Side-chain substitutions in a minibinder against Deinococcus dihydrolipoamide acetyltransferase

The site on Deinococcus dihydrolipoamide acetyltransferase posed a problem of mixed chemistry. Its helices presented leucines, prolines and a tryptophan alongside arginine and lysine, so a 71-residue helical binder had to cover a largely nonpolar surface while accommodating positive charges. All structures and binding changes here were computed, and none was measured at the bench.

Target sequence: MLPRVRSLEFRYGQATLRYDATGQGEPMVLIHGLSGSSRWWRRNVPVFSQSHRVYVLDLAGYGGARRQRSLGVREDAALIAAWLDNQNLEQVTLIGHSMGGHIALRVAALRPGRVNNLVLACASGLLDGHPVRVALKLPRAVITGRPSFVPRILLDAARAGLPNMWRSTLHLLGDNVLDVLPALNARTLVIWGARDALVPARLGRALAAAVPGARYEEIAGAGHVVMVDAPERFNALVLDFLRQGQPA

Starting binder: SDDDFERAARNFYTAYFEFILKQLKRLSGGNFSPKERRLKELIEDIIDALKNGTNEEIAEAFQRLFEALDQ

This is the structural model for those sequences.
């Protein structure tokens, strides 16, 4: 059994990727969204690490990497792609939430030979609109989510700071992913909270329709932070999807 | 405590909405369209409620904001 390792860093140019690693098996990479941190996966990691080597990231500008500026979705994807190369990871499952799903999609496009499975959880890849209107909707994630998680949401947002969050908002809204969806090779699972008031479920259905062979799942009663709102169902859907995709 | 958490949340969201108001001004170049003026008014109402209002007034200000954003 490989030990859990905390606070690992990968440097690429002036950017730093911070991550924890735990468990054994095929590599699985968990990517949080806007204002989040690696701690948002606390109900998922213990389950996934029983069968996978789980890498839990803090994006530049967030969580344990909060001392540097946020990069933006394209640069975050380039950093993670370089990290996959450096670690020589293959047969990778990428699981991304919200902005992290947007990033995961870009990584899968940059490294189709490394990424076998892609899980898009309430991903922002097709989200558009005026950045002020989008920013004004962000408190909905707090209001419609699990109340016991609200302190973590507020702490992580305060630690990231408003300039980092605004920069990320501008970058994700300025990034058109329509050109990569038809060419994705990874087996793709799209999971959405039915009550997501920040990124509507219709965008999840649109993502699934545009990605060849994608599977779509919607969790009743869950909001935007789907893997926290309904962790047991989320975990089960992910593991069932991965099991069904294993070659004979 | 609950009172400390409420104070911290009010302070965070006051700063949040004040920051967003600054960004709206930047993006408009200081010359608000009718839609931008409506956003400005909604943001200012929320800031006032967070600073000066009851929890009920805050909830009402958020409800008005979200109704406007859904249109």
């Amino acid at each position: 059994m490989l030990p859990r390792v905390r606070s690992l860093e990968f440097r690429y140019g002036q950017a730093t990727l911070r991550y924890d690693a735990t468990g054994q098996g095929e590599p699985m990479v968990l990517i949080h969204g806007l204002s989040g941190s690696s701690r948002w996966w606390r109900r998922n990691v213990p389950v996934f690490s029983q069968s996978h080597r789980v890498y839990v990231l803090d994006l530049a500008g967030y969580g344990g990497a909060r001392r540097q500026r946020s990069l933006g979705v394209r640069e975050d994807a380039a950093l993670i792609a370089a990290w996959l190369d450096n670690q020589n990871l293959e047969q990778v499952t990428l699981i991304g939430h919200s902005m992290g799903g947007h990033i995961a999609l870009r990584v899968a496009a940059l490294r189709p030979g490394r990424v076998n499975n892609l899980v898009l959880a309430c991903a922002s890849g097709l989200l558009d609109g005026h950045p002020v209107r989008v920013a004004l909707k962000l408190p909905r994630a707090v209001i419609t989510g699990r109340p016991s998680f609200v302190p973590r949401i507020l702490l992580d947002a305060a630690r990231a700071g408003l300039p980092n969050m605004w920069r990320s908002t501008l970058h994700l809204l300025g990034d058109n992913v329509l050109d990569v969806l038809p060419a994705l090779n990874a087996r793709t699972l799209v999971i959405w909270g039915a009550r997501d008031a920040l990124v509507p479920a219709r965008l999840g259905r649109a993502l699934a329709a545009a990605v060849p062979g994608a599977r779509y799942e919607e969790i009743a009663g869950a909001g935007h932070v789907v893997m926290v709102d309904a962790p047991e169902r989320f975990n089960a859907l992910v593991l069932d999807f991965l099991r069904q995709g294993q070659p004979a | 405590s609950d009172d400390d958490f409420e104070r911290a949340a009010r302070n965070f969201y006051t700063a949040y909405f004040e920051f967003i108001l600054k960004q709206l001004k930047r993006l408009s170049g200081g010359n608000f369209s009718p839609k931008e003026r409506r956003l400005k008014e909604l943001i200012e109402d929320i800031i006032d409620a967070l600073k000066n209002g009851t929890n009920e007034e805050i909830a009402e200000a958020f409800q008005r904001l979200f109704e406007a954003l859904d249109q």

In the starting model, binder helix 1 ran across the site, from F5 on target P151 and L154 to L27 on target W166. Helices 2 and 3 met the target between R133 and I143. Below, residues numbered up to 71 belong to the binder and those from 130 onward to the target. Each variant was built from, and compared with, the best design up to that point, called the parent sequence.

1. Adding A15→E, I20→Q, L39→Y and L69→M to the binder was predicted to make binding far weaker. The variant could not be placed reliably on the target, so its contacts were unknown. In the parent, I20 had lain against target A135, L136 and W166, where a polar glutamine would plausibly fit poorly, but no single substitution could be blamed. The parent sequence was kept.

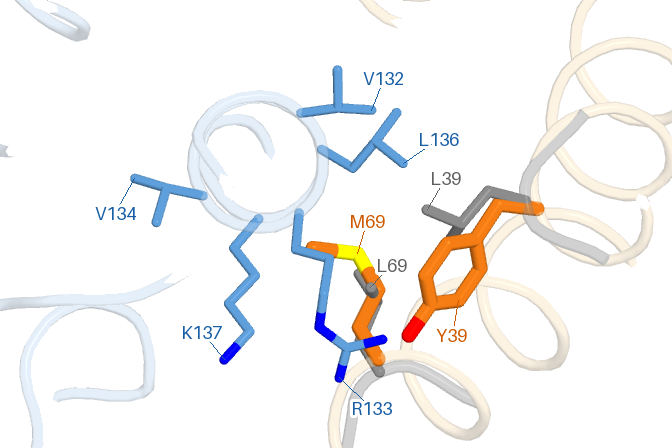
L69→M and L39→Y laid onto the parent's pose near target R133, L136 and K137, with old side chains gray, new ones orange and target residues blue. Each close-up shows one of several predicted models, with close polar atoms joined by dashes; the description keeps to bonds found in a majority of the models.

2. With K35→Y, computed binding came out stronger than for the parent sequence. The lysine in helix 2 had made no lasting contact, whereas the tyrosine rested against H130 in a target loop. Binder E36 gained a hydrogen bond to H130 and L39 reached H130 and V132, although L69 stopped packing against R133. The ring probably gave the histidine a broad surface to lean on, extending the interface. This variant became the parent sequence.

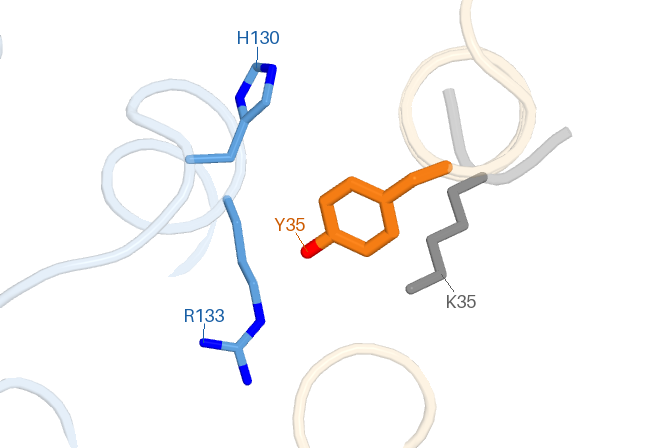
K35→Y beside target H130 and R133.

3. Y16→A, within the binding region, disfavored binding in the prediction. The tyrosine had hydrogen-bonded to the backbone of target A135 and filled the space among A135, L138, P139 and L162. Alanine reached only L162. Binder I20 also lost W166 and L39 lost H130, while L27 gained P131. A methyl group apparently could not replace the ring and its hydroxyl, and Y16 was retained.

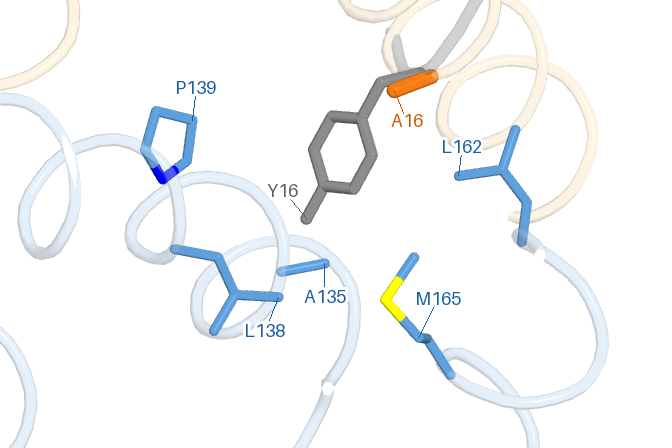
Y16→A among target A135, L138, P139, L162 and M165.

4. Introduced into the parent sequence, L69→M produced a predicted loss in binding. Methionine preserved this helix 3 position's backbone hydrogen bond to target R133 and its contact with K137, but traded L136 for packing against R133. Leucine's shape may have suited the nonpolar L136 better than the more flexible, unbranched chain did. Leucine stayed.

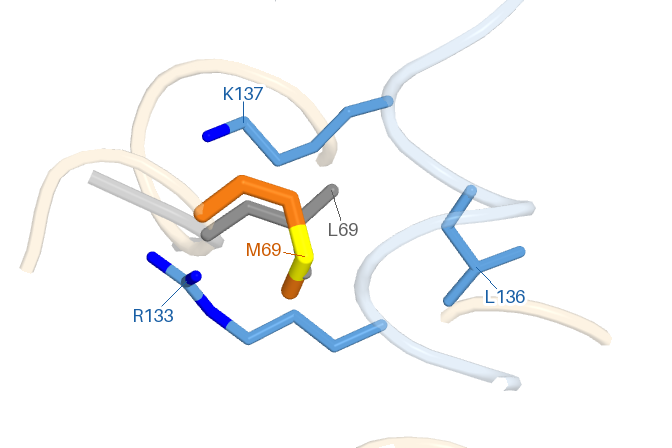
L69→M next to target R133, L136 and K137.

5. The variant with Y13→F, F19→H, I43→A and L69→K engaged the target less strongly in the model than the parent did. F13 kept the tyrosine's contacts, but H19 lost target W166, A43 only grazed L136, and K69 held no stable contact. Binder D70 also lost its salt bridge to R140. Thinner nonpolar packing and a lysine placed near target R133 and K137 were both plausible causes, despite new contacts from F17, L39 and D70. None of the substitutions was kept.

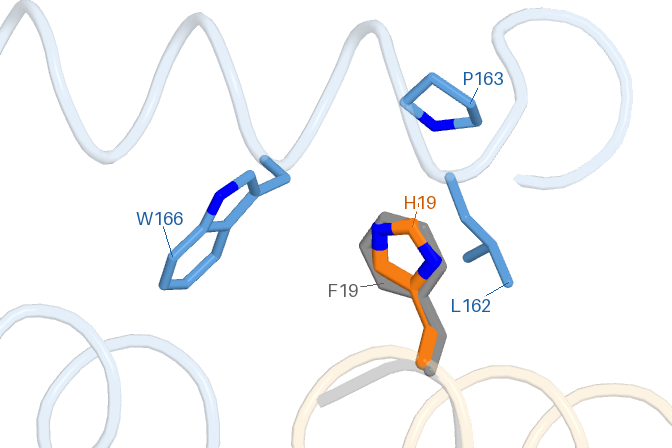
F19→H with target L162, P163 and W166.

6. Next to the parent sequence, the variant with Y16→F, L24→N, L39→K and E67→D was predicted to bind far worse. No dependable arrangement of the complex emerged. The changes removed the hydroxyl that had bonded to target A135 and made both leucines touching V132 polar, while the helix 3 change affected a residue that had only brushed R140. Their effects could not be separated, and the variant was dropped.

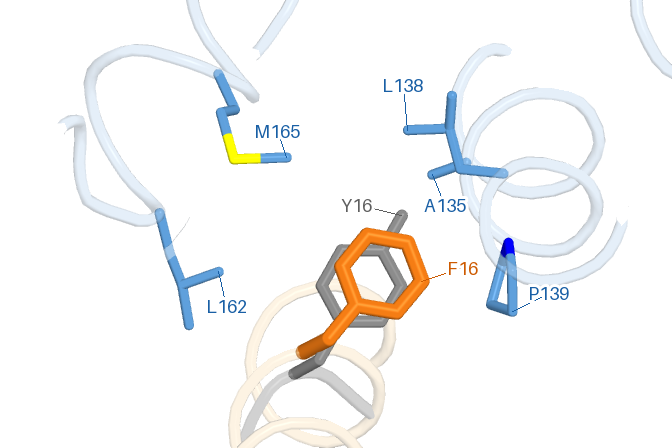
Y16→F laid onto the parent's pose near target A135, L138, P139, L162 and M165.

7. Adding L39→F to the binder was expected to leave binding about the same. Phenylalanine kept the leucine's contacts with target H130 and V132 and also reached R133 and L136. There was evidently room for a ring, but touching more residues brought no clear benefit. L39 remained.

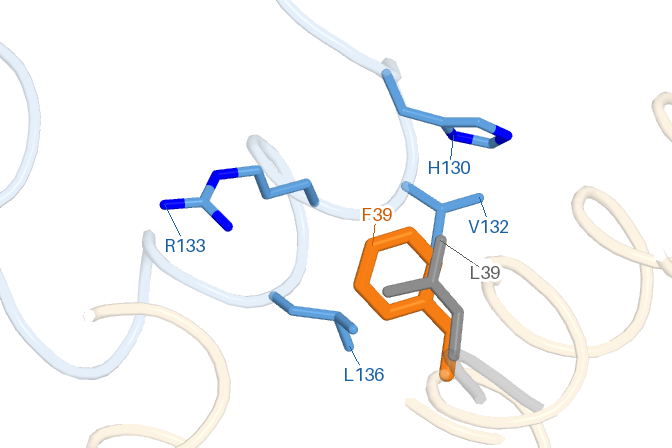
L39→F near target H130, V132, R133 and L136.

8. With D3→A, Y13→F, R38→Q and F66→W, predicted binding came out stronger than for the parent sequence. Positions 3 and 38 stayed clear of the target, and F13 met P139 and L154 as tyrosine had. W66 covered target P139, R140 and I143 like the phenylalanine before it, though without the backbone hydrogen bond to R140. Binder F17 gained P139. The larger indole, or the loss of a hydroxyl amid nonpolar neighbors, may have helped, but neither was tested alone. All four substitutions entered the parent sequence.

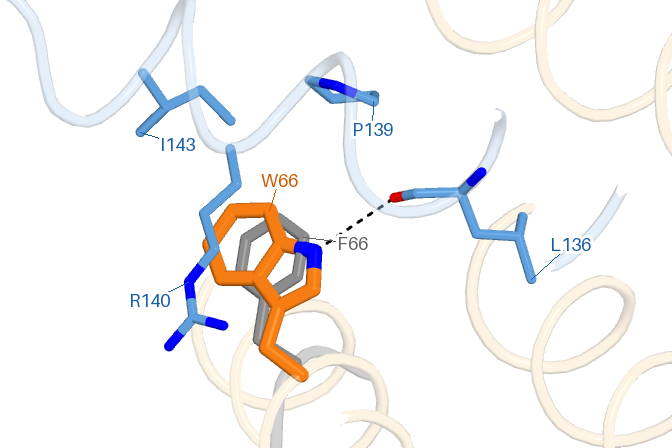
F66→W beside target L136, P139, R140 and I143.

9. N11→R had an essentially neutral influence on modelled binding. Neither side chain at this helix 1 position made sustained contact with the target, so the added charge apparently had no partner. Asparagine was retained.

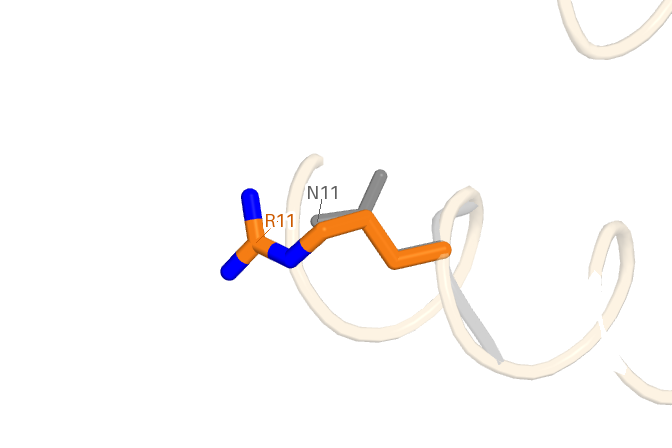
N11→R, with no target residue close enough to be drawn.

10. Introduced into the parent sequence, F13→Y, I20→L, F62→M and L69→D produced a large predicted loss in binding. Y13 lost target L154, L20 exchanged V132 for L136, M62 moved from I143 to P139, and binder F17 lost P139. D69 formed salt bridges with R133 and K137 but gave up L136 and the backbone hydrogen bond. The new charge pairs seemingly did not offset the disturbed packing, although the loss could not be assigned to one position. The parent was unchanged.

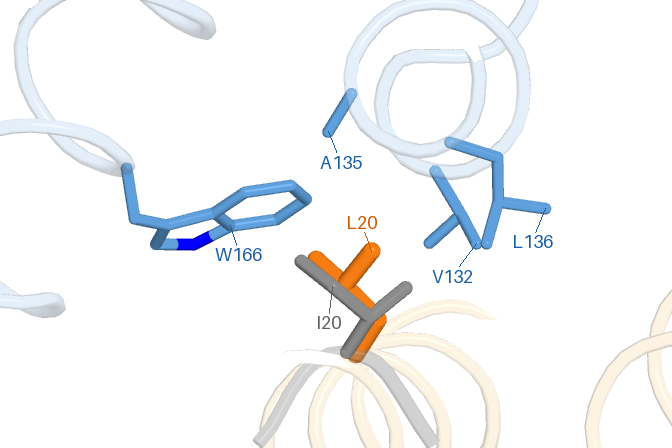
I20→L among target V132, A135, L136 and W166.

11. The F17→Y variant engaged the target less strongly than the parent did, according to the prediction. Phenylalanine had touched both target L136 and P139, while tyrosine kept only L136. The added hydroxyl found no hydrogen-bond partner on the target and was probably unwelcome in this nonpolar spot. F17 stayed.

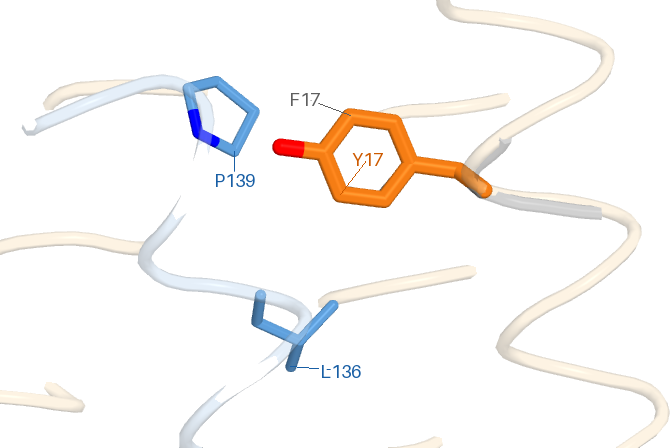
F17→Y against target L136 and P139.

12. Next to the parent sequence, the I20→V variant was computed to bind about equally well. The shorter side chain held target V132 and A135 but no longer reached W166. That contact appeared dispensable, perhaps because binder F19, Q23 and L27 still covered the tryptophan. Isoleucine was kept.

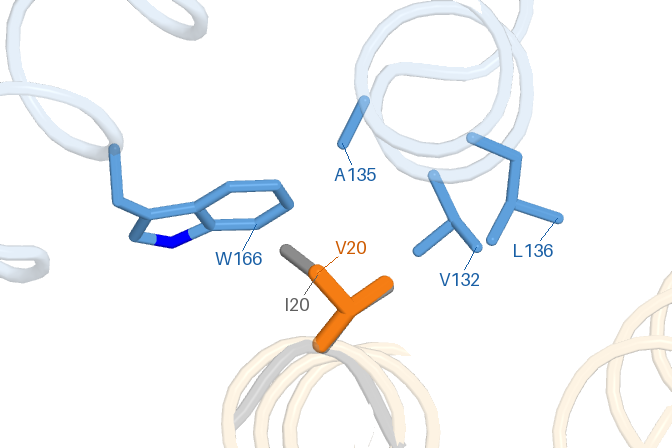
I20→V with target V132, A135, L136 and W166.

13. Adding N55→L to the binder was predicted to make little difference to binding. This helix 3 position lay off the interface before and after, so the extra nonpolar surface had no target residue to cover. Binder F62 lost its contact with I143 at no clear cost. The substitution was not adopted.

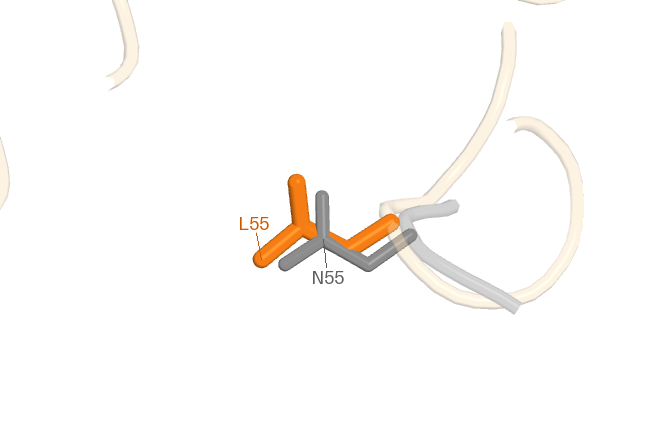
N55→L, with no target residue near enough to be shown.

14. With F12→A, Y16→F, L27→A and L39→A, modelled binding came out far weaker than for the parent sequence. F12 had spanned target L154, A157, A158 and L162, L27 had met W166, and L39 had met V132. The alanines lost all of this. F16 preserved the ring's packing but not the hydrogen bond to A135. New contacts from F13 to I143 and Y35 to R133 evidently could not make up for the combined losses, and the variant was discarded.

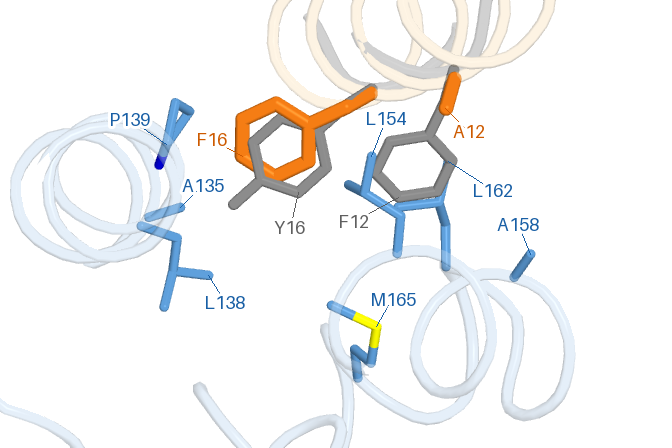
Y16→F and F12→A near target A135, L138, P139, L154, A158 and L162.

15. Together, F13→Y, A15→R, L39→Y and L69→V disfavored binding in the prediction. Y13 kept target P139 and L154, and R15, like alanine, only skimmed L162. Y39 shifted from V132 to R133 and L136, V69 kept the leucine's contacts while adding packing on R133 and K137, and binder F62 lost I143. These contacts did not clearly explain the decline. The parent sequence stood.

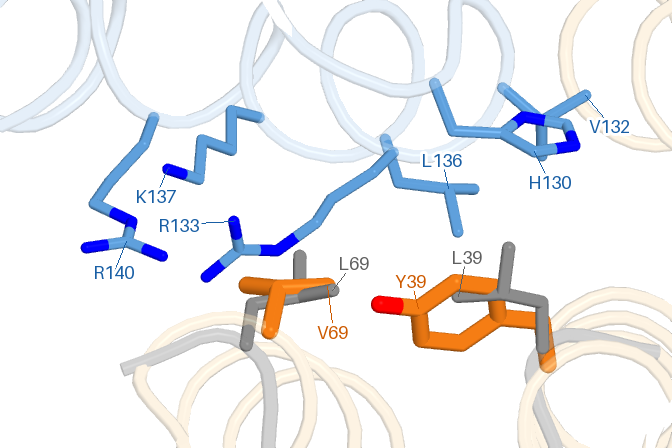
L69→V and L39→Y near target H130, V132, R133, L136, K137 and R140.

The best design came from variant 8 and carried D3→A, Y13→F, K35→Y, R38→Q and F66→W. It was predicted to bind better than the starting binder, with a confidently modelled interface.

Final binder: SDADFERAARNFFTAYFEFILKQLKRLSGGNFSPYERQLKELIEDIIDALKNGTNEEIAEAFQRLWEALDQ

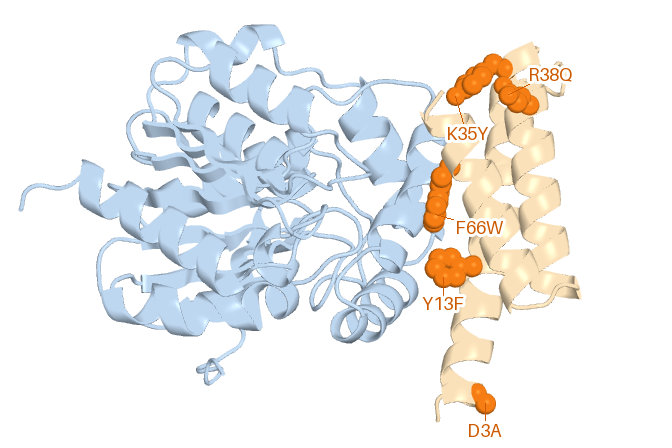
The whole final complex, with the target pale blue, the binder pale orange and side chains that differ from the start as orange spheres.

For this target, the predictions favored a nonpolar, aromatic-rich face with a few well-placed polar groups. Single substitutions supported tyrosine at binder position 16, bonded to the target A135 backbone, phenylalanine at 17 against L136 and P139, tyrosine at 35 against H130, and leucine at 69 against L136. Position 20 accepted isoleucine or valine, and 39 leucine or phenylalanine. Less directly, the models favored F12 and F13 near target L154, F19 and L27 on W166, and W66 across P139, R140 and I143, with D70 paired to R140.

The predictions argued against shrinking Y16, adding a hydroxyl to F17 or putting methionine at 69. Variants that combined several alanine or polar replacements in the nonpolar face also fared worse, even when salt bridges formed. Isolated changes away from the interface, at 11 and 55, offered no predicted gain.